# Tuning an antibody against a Vibrio transcriptional regulator

Target sequence: MNQSILFSDQVTWDDTTEMVEFHAHQSGMLIVCLVSLEKLAQLAYQKEVAKHEAVAIFDSVRFDIEEIAEALIEDESFDEQGKIIIR

Starting antibody Fv: VH: QVQLVESGPEMRKPGESLKISCKTSGYTFTRFGIAWVRQLPGKGLQWMGIIAPHLFFERYHPSVQGHVTMSTDSSLTTAYLQWSSLKASDTGIYYCARRDRDDYGRSYLDSWGQGTLVTVSS VL: DIQLTQSPDSLAVSLGERATINCKSSQSLYSLRFQKDRFAWYQHKSGQPPKLLFFWNSTRASGVSDRFSGSGSGTDFTLTIDNLQAEDVALYYCQHNPGLKYNFGQGTKLEIK

The two are predicted to dock like this:
């Protein structure tokens, strides 16, 4: 059985958590992933990232974020709501 | 030319601390991860963990999490593996290896240090 | 977790002959994300560091002799060494590398008969 993790192209800003939301799929299960502005700034080598530029910055460092998310999913490092949080 | 040069052999007693090093050259240190792989007596290769400065991320194998600490010093282009309290079962050879990285998801260990023999005996 | 089982654990092959080493995984190693098997072979000679032979299953690493070939897919992989030379005596490891994690097979010892 193939347990490959796939990421959706859609990326949105989540006002509630103040993070960028993206999605992964594994074995037909939807996995909600969130990445903080601070992490985006680190990966993009910027001092800070404003929320209005967050999705664009995410797209520029997407492969790095997906690599981290894949590792966390494989470790089953889900929060209490079943989400992957990248800070 | 990419090189990883590890620190020399170490002899220690159980309970002692140890920090071994992996000095790198020939590439941009902060753009690649460093994996640590060990070979215990009579065993095969076992991945211990990876530290990825370009991702601001590190990950340990469960069998060594809490027992060892990985770190880096970018100004010295050096990776470190450290024990606060060694066990006799830590006796073995410890390799550092560079994680290959590109936009196509390559993650293989393409360059290796010569290995550090760590002997822990009571 | 994915287990990699190599066979045989050891083999002895005459100089000039063909050595065959198999690696079987408990799950498919084919990545839908990258459309390739996330699988590698390493050679570990006594007194030397491990050396990468193949990545993405069958892609030859720099400096690896044409006598070596990697084949298979999904759950079954094979390393073949043609025209065996004395310098090929080593331990051989298969590996699955799912992102920031590395799983090695138990190793196969190759000796000259």
């Amino acid at each position: 059985m193939n347990q490959s993790i796939l990421f959706s192209d859609q990326v949105t800003w989540d006002d509630t958590t103040e993070m960028v939301e993206f999605h992964a799929h594994q074995s037909g299960m939807l996995i909600v992933c969130l990445v903080s502005l601070e992490k985006l700034a680190q990966l993009a080598y910027q001092k800070e990232v404003a929320k209005h530029e967050a999705v664009a910055i995410f797209d520029s460092v997407r492969f790095d974020i997906e690599e981290i998310a894949e590792a966390l999913i494989e470790d089953e490092s889900f929060d209490e709501q079943g989400k992957i949080i990248i800070r | 030319q990419v090189q990883l040069v590890e620190s020399g052999p170490e002899m220690r007693k159980p309970g002692e601390s140890l920090k071994i090093s992996c000095k790198t050259s020939g590439y941009t240190f902060t753009r690649f991860g460093i994996a640590w792989v060990r070979q215990l007596p009579g065993k095969g290769l076992q991945w211990m963990g990876i530290i990825a400065p370009h991702l601001f991320f590190e990950r340990y194998h469960p069998s060594v999490q809490g027992h060892v600490t990985m770190s880096t010093d970018s100004s010295l282009t050096t990776a470190y593996l450290q024990w606060s309290s060694l066990k006799a079962s830590d006796t073995g050879i410890y390799y550092c290896a560079r994680r290959d990285r590109d936009d196509y998801g390559r993650s293989y260990l393409d360059s290796w240090g010569q290995g550090t023999l760590v002997t822990v005996s009571s | 977790d994915i287990q990699l089982t190599q066979s045989p654990d050891s083999l002895a092959v005459s100089l000039g002959e063909r050595a065959t080493i198999n690696c079987k995984s408990s799950q498919s190693l084919y990545s839908l994300r990258f459309q390739k098997d996330r699988f590698a072979w390493y050679q570990h000679k006594s007194g030397q560091p491990p050396k990468l032979l193949f990545f993405w299953n069958s892609t030859r690493a720099s400096g690896v002799s044409d006598r070596f070939s990697g084949s298979g897919s999904g759950t079954d992989f094979t390393l073949t060494i043609d025209n065996l030379q004395a310098e090929d005596v080593a331990l051989y490891y298969c590996q699955h590398n799912p992102g920031l994690k590395y799983n090695f097979g138990q190793g196969t010892k190759l000796e000259i008969k």

The target is a transcriptional regulator from Vibrio, possibly just one domain of it. The site centers on a helical stretch from F63 to D75, where acidic side chains are interspersed with hydrophobic ones. It also includes K39, Q42 and L43 on a neighboring helix, and the N-terminal loop from N2 to F7.

All structures and binding outcomes here come from computation, not experiment. Antibody residues carry H: or L: for the heavy or light chain, target residues have no prefix, and numbering is sequential along each chain. Each candidate is compared with the parent sequence, the best design so far.

## CDR-H2 and its light-chain partners

Q: H:L55 lies against D64, E67 and I68 and makes a backbone hydrogen bond to K39, while L:R38 forms a salt bridge with E70. What do H:L55I and L:R38I do?

A: The candidate is predicted to bind worse, with no reliable docked structure. Losing a positive charge beside E70 could be responsible, as could isoleucine's different branching.

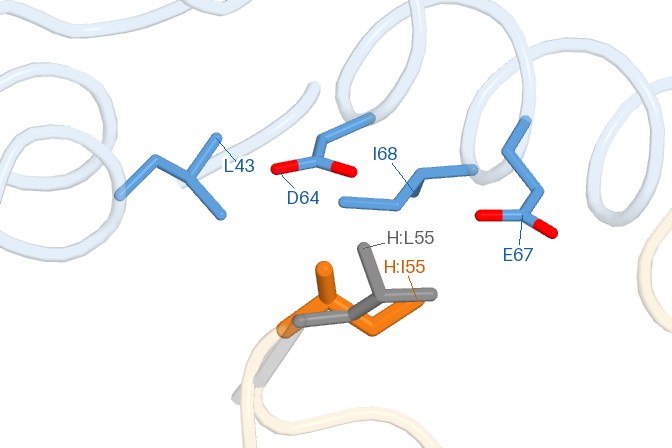
H:L55I near L43, D64, E67 and I68, with the old side chain gray, the new one orange and target residues blue. The close-ups each come from a single predicted structure, whose polar contacts are dashed; the text follows the consensus of the predictions, so the two can differ.

Q: H:F56 rests on Q42 and L43, its backbone bonded to K39. L:R33 touches F7 and pairs with E66 and E70. How about H:F56Y with L:R33H?

A: Predicted binding is far worse, and the placement is uncertain. Histidine is shorter than arginine and mostly neutral, so it probably cannot replace those salt bridges, though tyrosine's hydroxyl may also contribute.

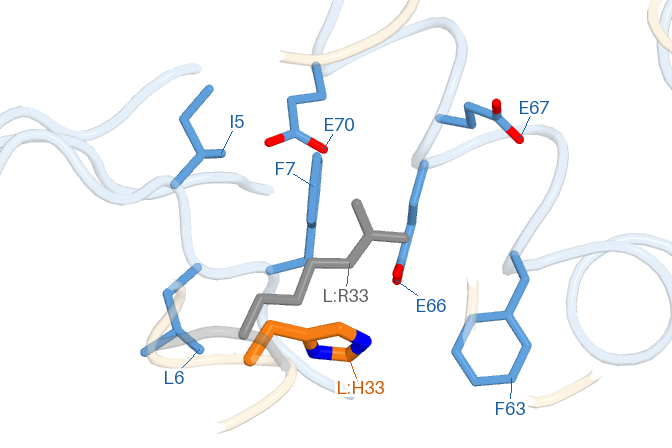
L:R33H near F7, E66 and E70.

Q: What if H:F56G removes that same ring, while L:S31G trims a serine that only grazes S4?

A: This pair is predicted to bind worse. H:G56 merely brushes K39 and Q42, and L:G31 makes no lasting contact. H:R31 picks up Y45, but hydrogen bonds to A71 and S4 disappear, as does the contact of L:P98 with E74. Less packing and floppier loops are plausible causes.

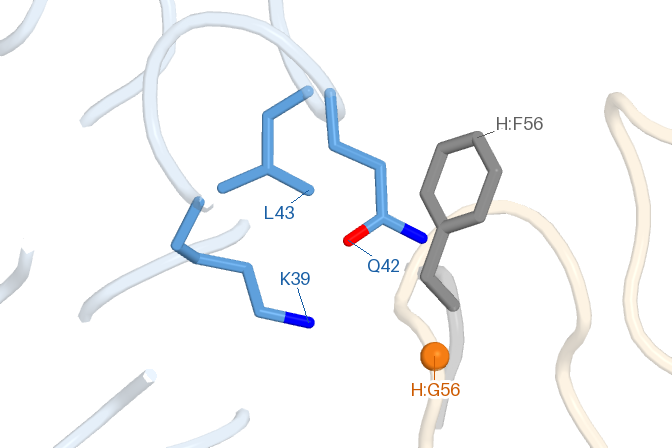
H:F56G beside K39, Q42 and L43.

Q: Both H:L55 and L:L100 touch the acidic helix, the latter at E67 and A71. What comes of H:L55F with L:L100K?

A: The antibody is predicted to bind far worse, and no trustworthy arrangement emerges. The ring may be too bulky, or lysine may be a poor match for the nonpolar A71.

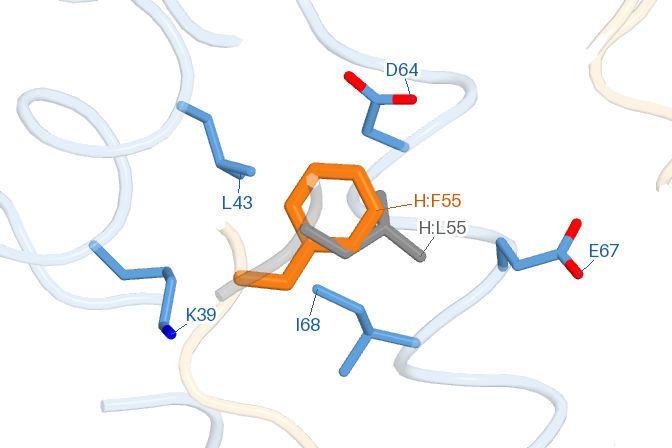
H:L55F among K39, L43, D64, E67 and I68.

## Along the acidic helix

Q: H:R59 lies against A71, hydrogen-bonds to its backbone and forms salt bridges with E74 and D75. H:D103 touches F63. What happens with H:R59Q and H:D103R?

A: The candidate is predicted to bind far better and becomes the parent sequence. H:Q59 keeps the A71 bond, and H:R103 still touches F63. H:R101 adds contact with F63 and a salt bridge to E67, while L:K101 bonds to the backbone of E74. Replacing a negative charge with a positive one near this acidic surface probably helps, although neither mutation is tested alone.

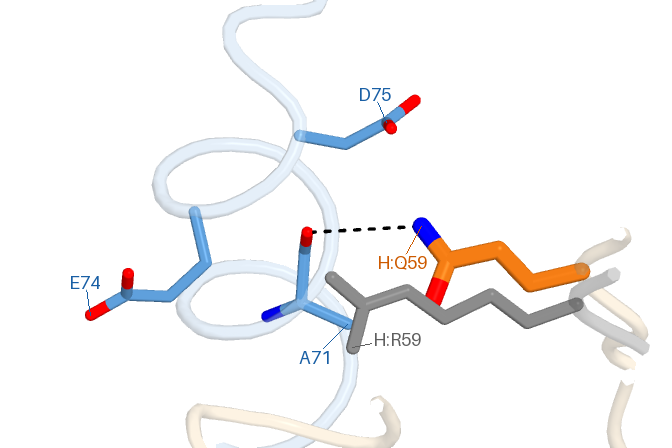
H:R59Q beside A71, E74 and D75.

Q: H:F57 covers I68, A71 and L72, and L:Y30 makes backbone hydrogen bonds to N2 and S4. Can leucine serve at both, as H:F57L and L:Y30L?

A: Binding is predicted to be far worse, and the antibody shifts. H:L57 only skims K39, and L:L30 loses hold of the target. L:L100 gains a backbone bond to D75, but H:Q59 loses A71 and H:R101 loses F63 and D64. The rings may help set the orientation.

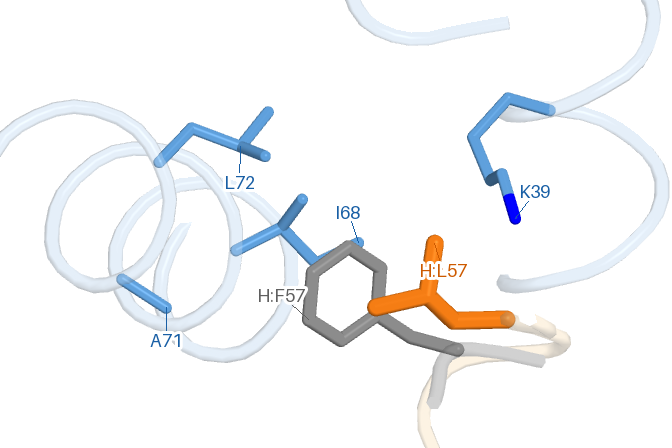
H:F57L near K39, I68, A71 and L72.

Q: What does H:F57L do alone at that hydrophobic patch?

A: It is predicted to bind worse, with only a faint contact to I68 remaining. Leucine seems too small to span the patch. The milder decline suggests that L:Y30L added to the previous loss.

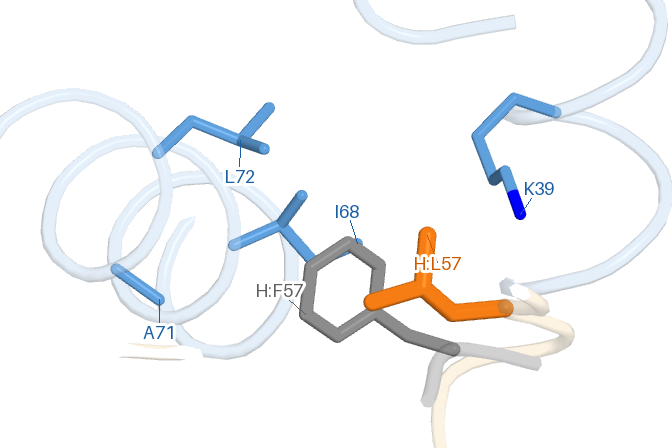
H:F57L with K39, I68, A71 and L72.

Q: L:G99, in CDR-L3, lightly touches E70, A71 and E74. What does L:G99S change?

A: Predicted binding gets worse, even though serine bonds to the backbone of E67 and sits against E70 and A71. Glycine may allow a closer approach, or a loop shape that other residues resist.

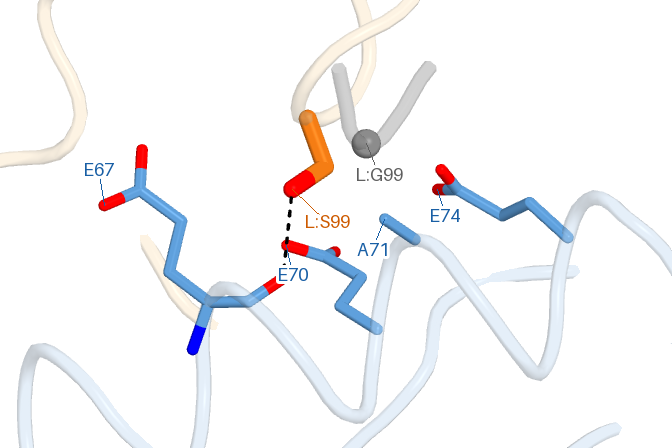
L:G99S beside E67, E70, A71 and E74.

Q: H:Q59 bonds to the backbone of A71, while L:K101 rests against E74 and bonds to its backbone. What about H:Q59R with L:K101R?

A: The pair is predicted to bind worse. Both arginines form salt bridges with D75, and L:L32 gains contact with L6, but the two backbone bonds vanish. Converging on one exposed aspartate may be poor compensation.

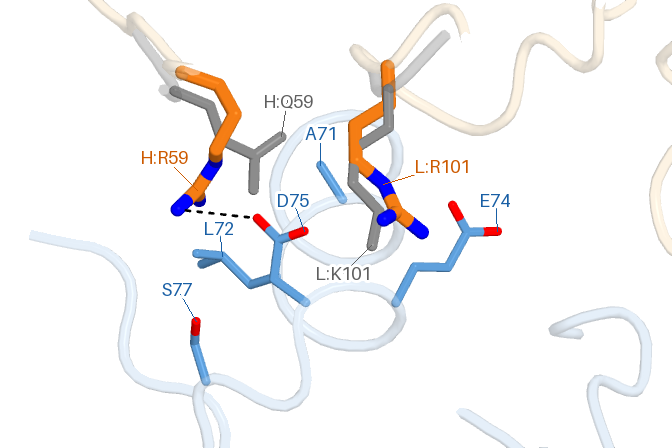
H:Q59R and L:K101R near A71, E74 and D75.

Q: Back at the glycine that skims E70, A71 and E74, how does L:G99N fare?

A: It is predicted to bind far worse. Asparagine bonds to the backbone of E67 and presses against E67 and E70, while H:F56 loses a contact with Y45. The penalty grows from serine to asparagine, which suggests limited room.

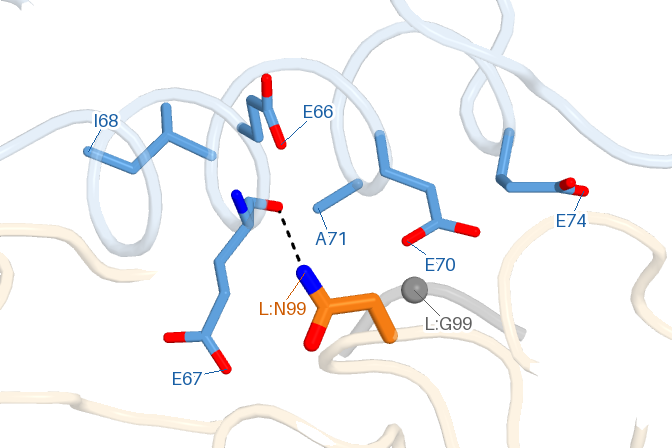
L:G99N near E67, E70, A71 and E74.

## CDR-L1 and the heavy-chain loops

Q: L:Y30 bonds to N2 and S4 through its backbone. What does the smaller side chain of L:Y30S do?

A: The prediction is far worse binding. The S4 bond survives, but the N2 bond goes, as does the contact between H:F56 and Y45. Tyrosine may support the loop shape that positions its backbone.

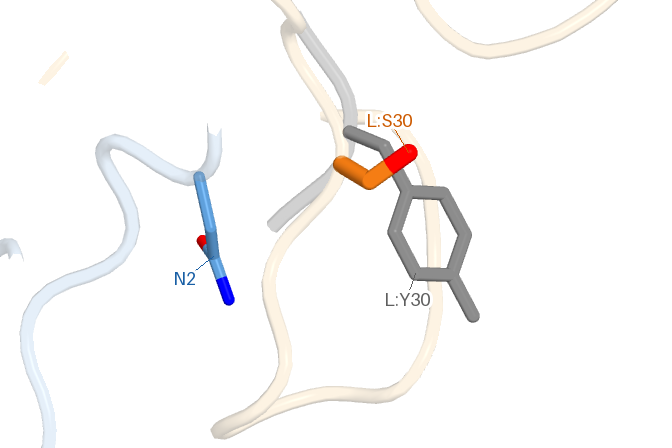
L:Y30S near N2.

Q: H:P53, in CDR-H2, has no consistent contact with the target. What is the effect of H:P53L?

A: The candidate is predicted to bind better and is the new parent sequence. Leucine makes no consistent contact either, so the interface offers no direct explanation. Removing proline's constraint might help the loop settle.

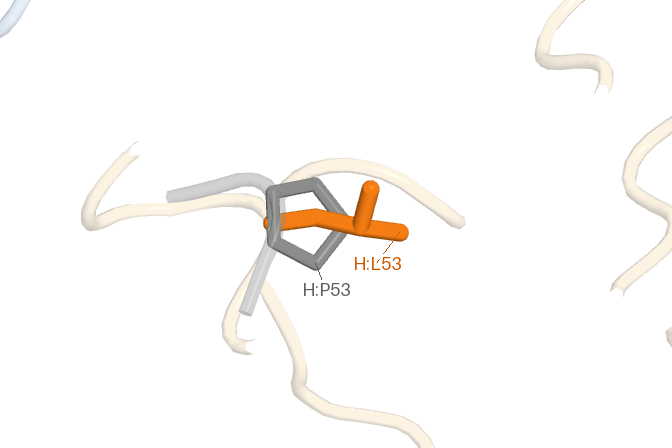
H:P53L, with no target residue close enough to draw.

Q: L:Y30 now bonds only to S4, and L:P98 lies against E74. What follows from L:Y30F and L:P98L?

A: Together they are predicted to bind worse. L:F30 just grazes S4, while L:L98 retains E74. L:K101 trades its E74 contacts for a salt bridge with D75, and H:Q59 loses its A71 bond. Either the missing hydroxyl or a reshaped CDR-L3 could be responsible.

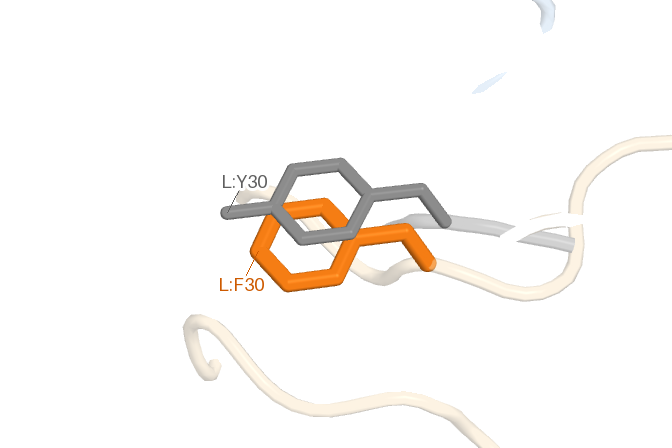
L:Y30F, with no target residue near enough to show.

Q: L:F34 makes only glancing contact with E70. How does L:F34L compare?

A: It is predicted to bind worse. Leucine brushes F63 instead, and such faint contacts explain little. The ring may brace CDR-L1.

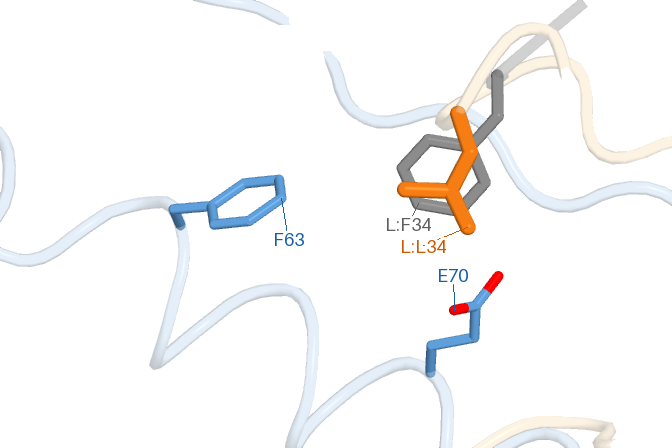
L:F34L near F63 and E70.

Q: H:L55 sits against D64, E67 and I68, and L:Y30 bonds to S4. What about the small polar substitutions H:L55S and L:Y30T?

A: Far worse binding is predicted, without a dependable model of the complex. Serine offers little surface to I68, and threonine may share the problem of L:Y30S.

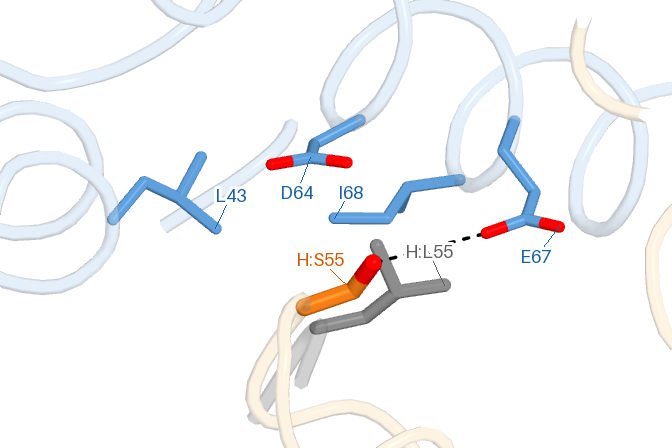
H:L55S near L43, D64, E67 and I68.

## Around E67

Q: H:H54 hydrogen-bonds to E67, and H:R101 forms salt bridges with D64 and E67. What happens with H:H54Y and H:R101P?

A: This candidate is predicted to bind better, and both mutations enter the parent sequence. H:Y54 keeps the hydrogen bond and also lies against E67. H:P101 scarcely reaches E67, but H:D102 now touches it and bonds to it through its own backbone, despite their like charges. L:R33 loses its bridge to E66. Tyrosine's broader ring or a CDR-H3 stiffened by proline may outweigh the lost salt bridges.

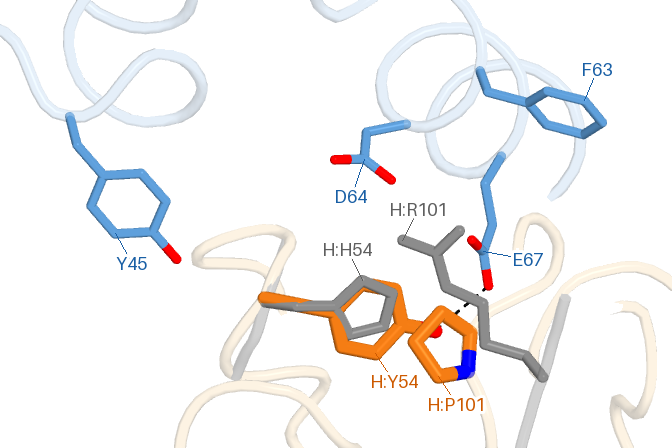
H:H54Y and H:R101P near Y45, F63, D64 and E67.

Q: L:L100 reaches both E67 and A71. What does L:L100V do?

A: It is predicted to bind far worse. Valine touches only A71, H:Q59 loses its bond there, and L:K101 shifts its packing from E74 to D75. Leucine's reach appears to help seat the helix.

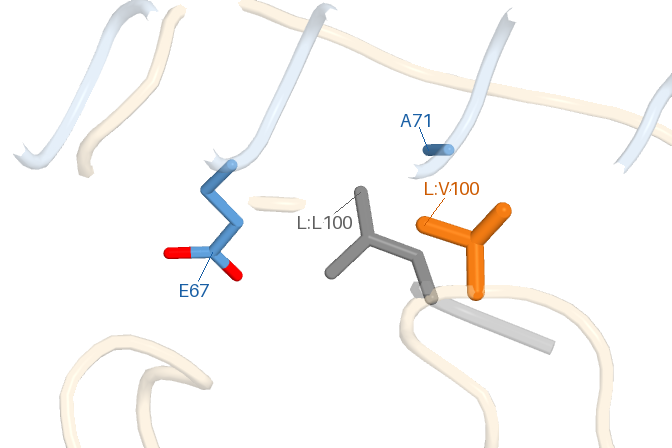
L:L100V beside E67 and A71.

Q: H:P101 has only a light contact with E67. How does H:P101Y compare?

A: Predicted binding is worse. Tyrosine lies against E67 and hydrogen-bonds to it, and L:R33 regains its E66 bridge, but H:D102 loses its E67 contacts. Proline's value probably lies in positioning that neighbor.

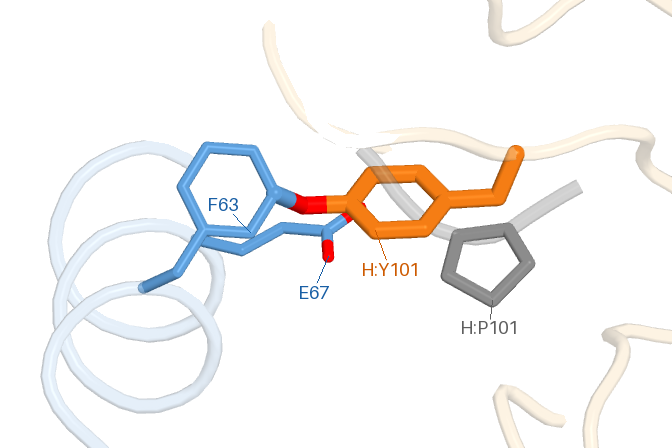
H:P101Y near F63 and E67.

## What this target wants

The best design carries H:P53L, H:H54Y, H:R59Q, H:R101P and H:D103R, with the light chain unchanged. It is predicted to bind far better than the start, through a confidently modelled interface.

Final sequence: VH: QVQLVESGPEMRKPGESLKISCKTSGYTFTRFGIAWVRQLPGKGLQWMGIIALYLFFEQYHPSVQGHVTMSTDSSLTTAYLQWSSLKASDTGIYYCARRDPDRYGRSYLDSWGQGTLVTVSS VL: DIQLTQSPDSLAVSLGERATINCKSSQSLYSLRFQKDRFAWYQHKSGQPPKLLFFWNSTRASGVSDRFSGSGSGTDFTLTIDNLQAEDVALYYCQHNPGLKYNFGQGTKLEIK

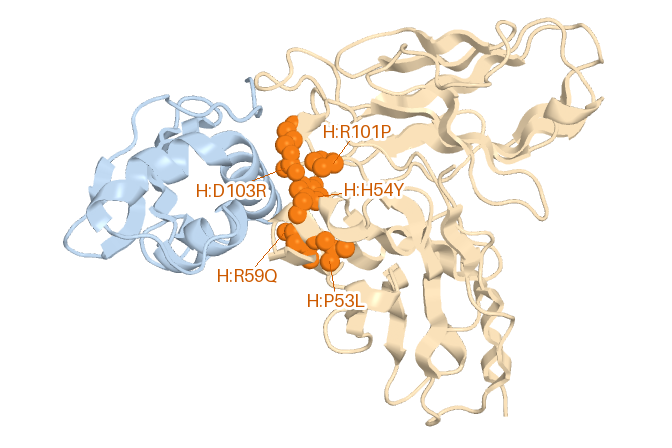
The final complex, with the target pale blue, the antibody pale orange and side chains that differ from the start as orange spheres.

The predictions favor hydrophobic side chains that span the helix: H:F57 over I68, A71 and L72, and L:L100 across E67 and A71. H:L55 against I68 and H:F56 against Q42, L43 and Y45 also look worth keeping, though they were only changed in pairs.

Around this core, the favored design places arginines against acids: H:R99 with E67, H:R103 with D64, and L:R33 and L:R38 with E70. H:Y54 and the H:D102 backbone also bond to E67, while H:Q59 and L:K101 bond to the backbone at A71 and E74.

For loop shape, the predictions favor H:L53, H:P101, L:Y30, L:F34 and a glycine at L:99. They argue against shrinking the interface aromatics, shortening L:L100, crowding L:G99, or trading backbone hydrogen bonds for salt bridges to D75.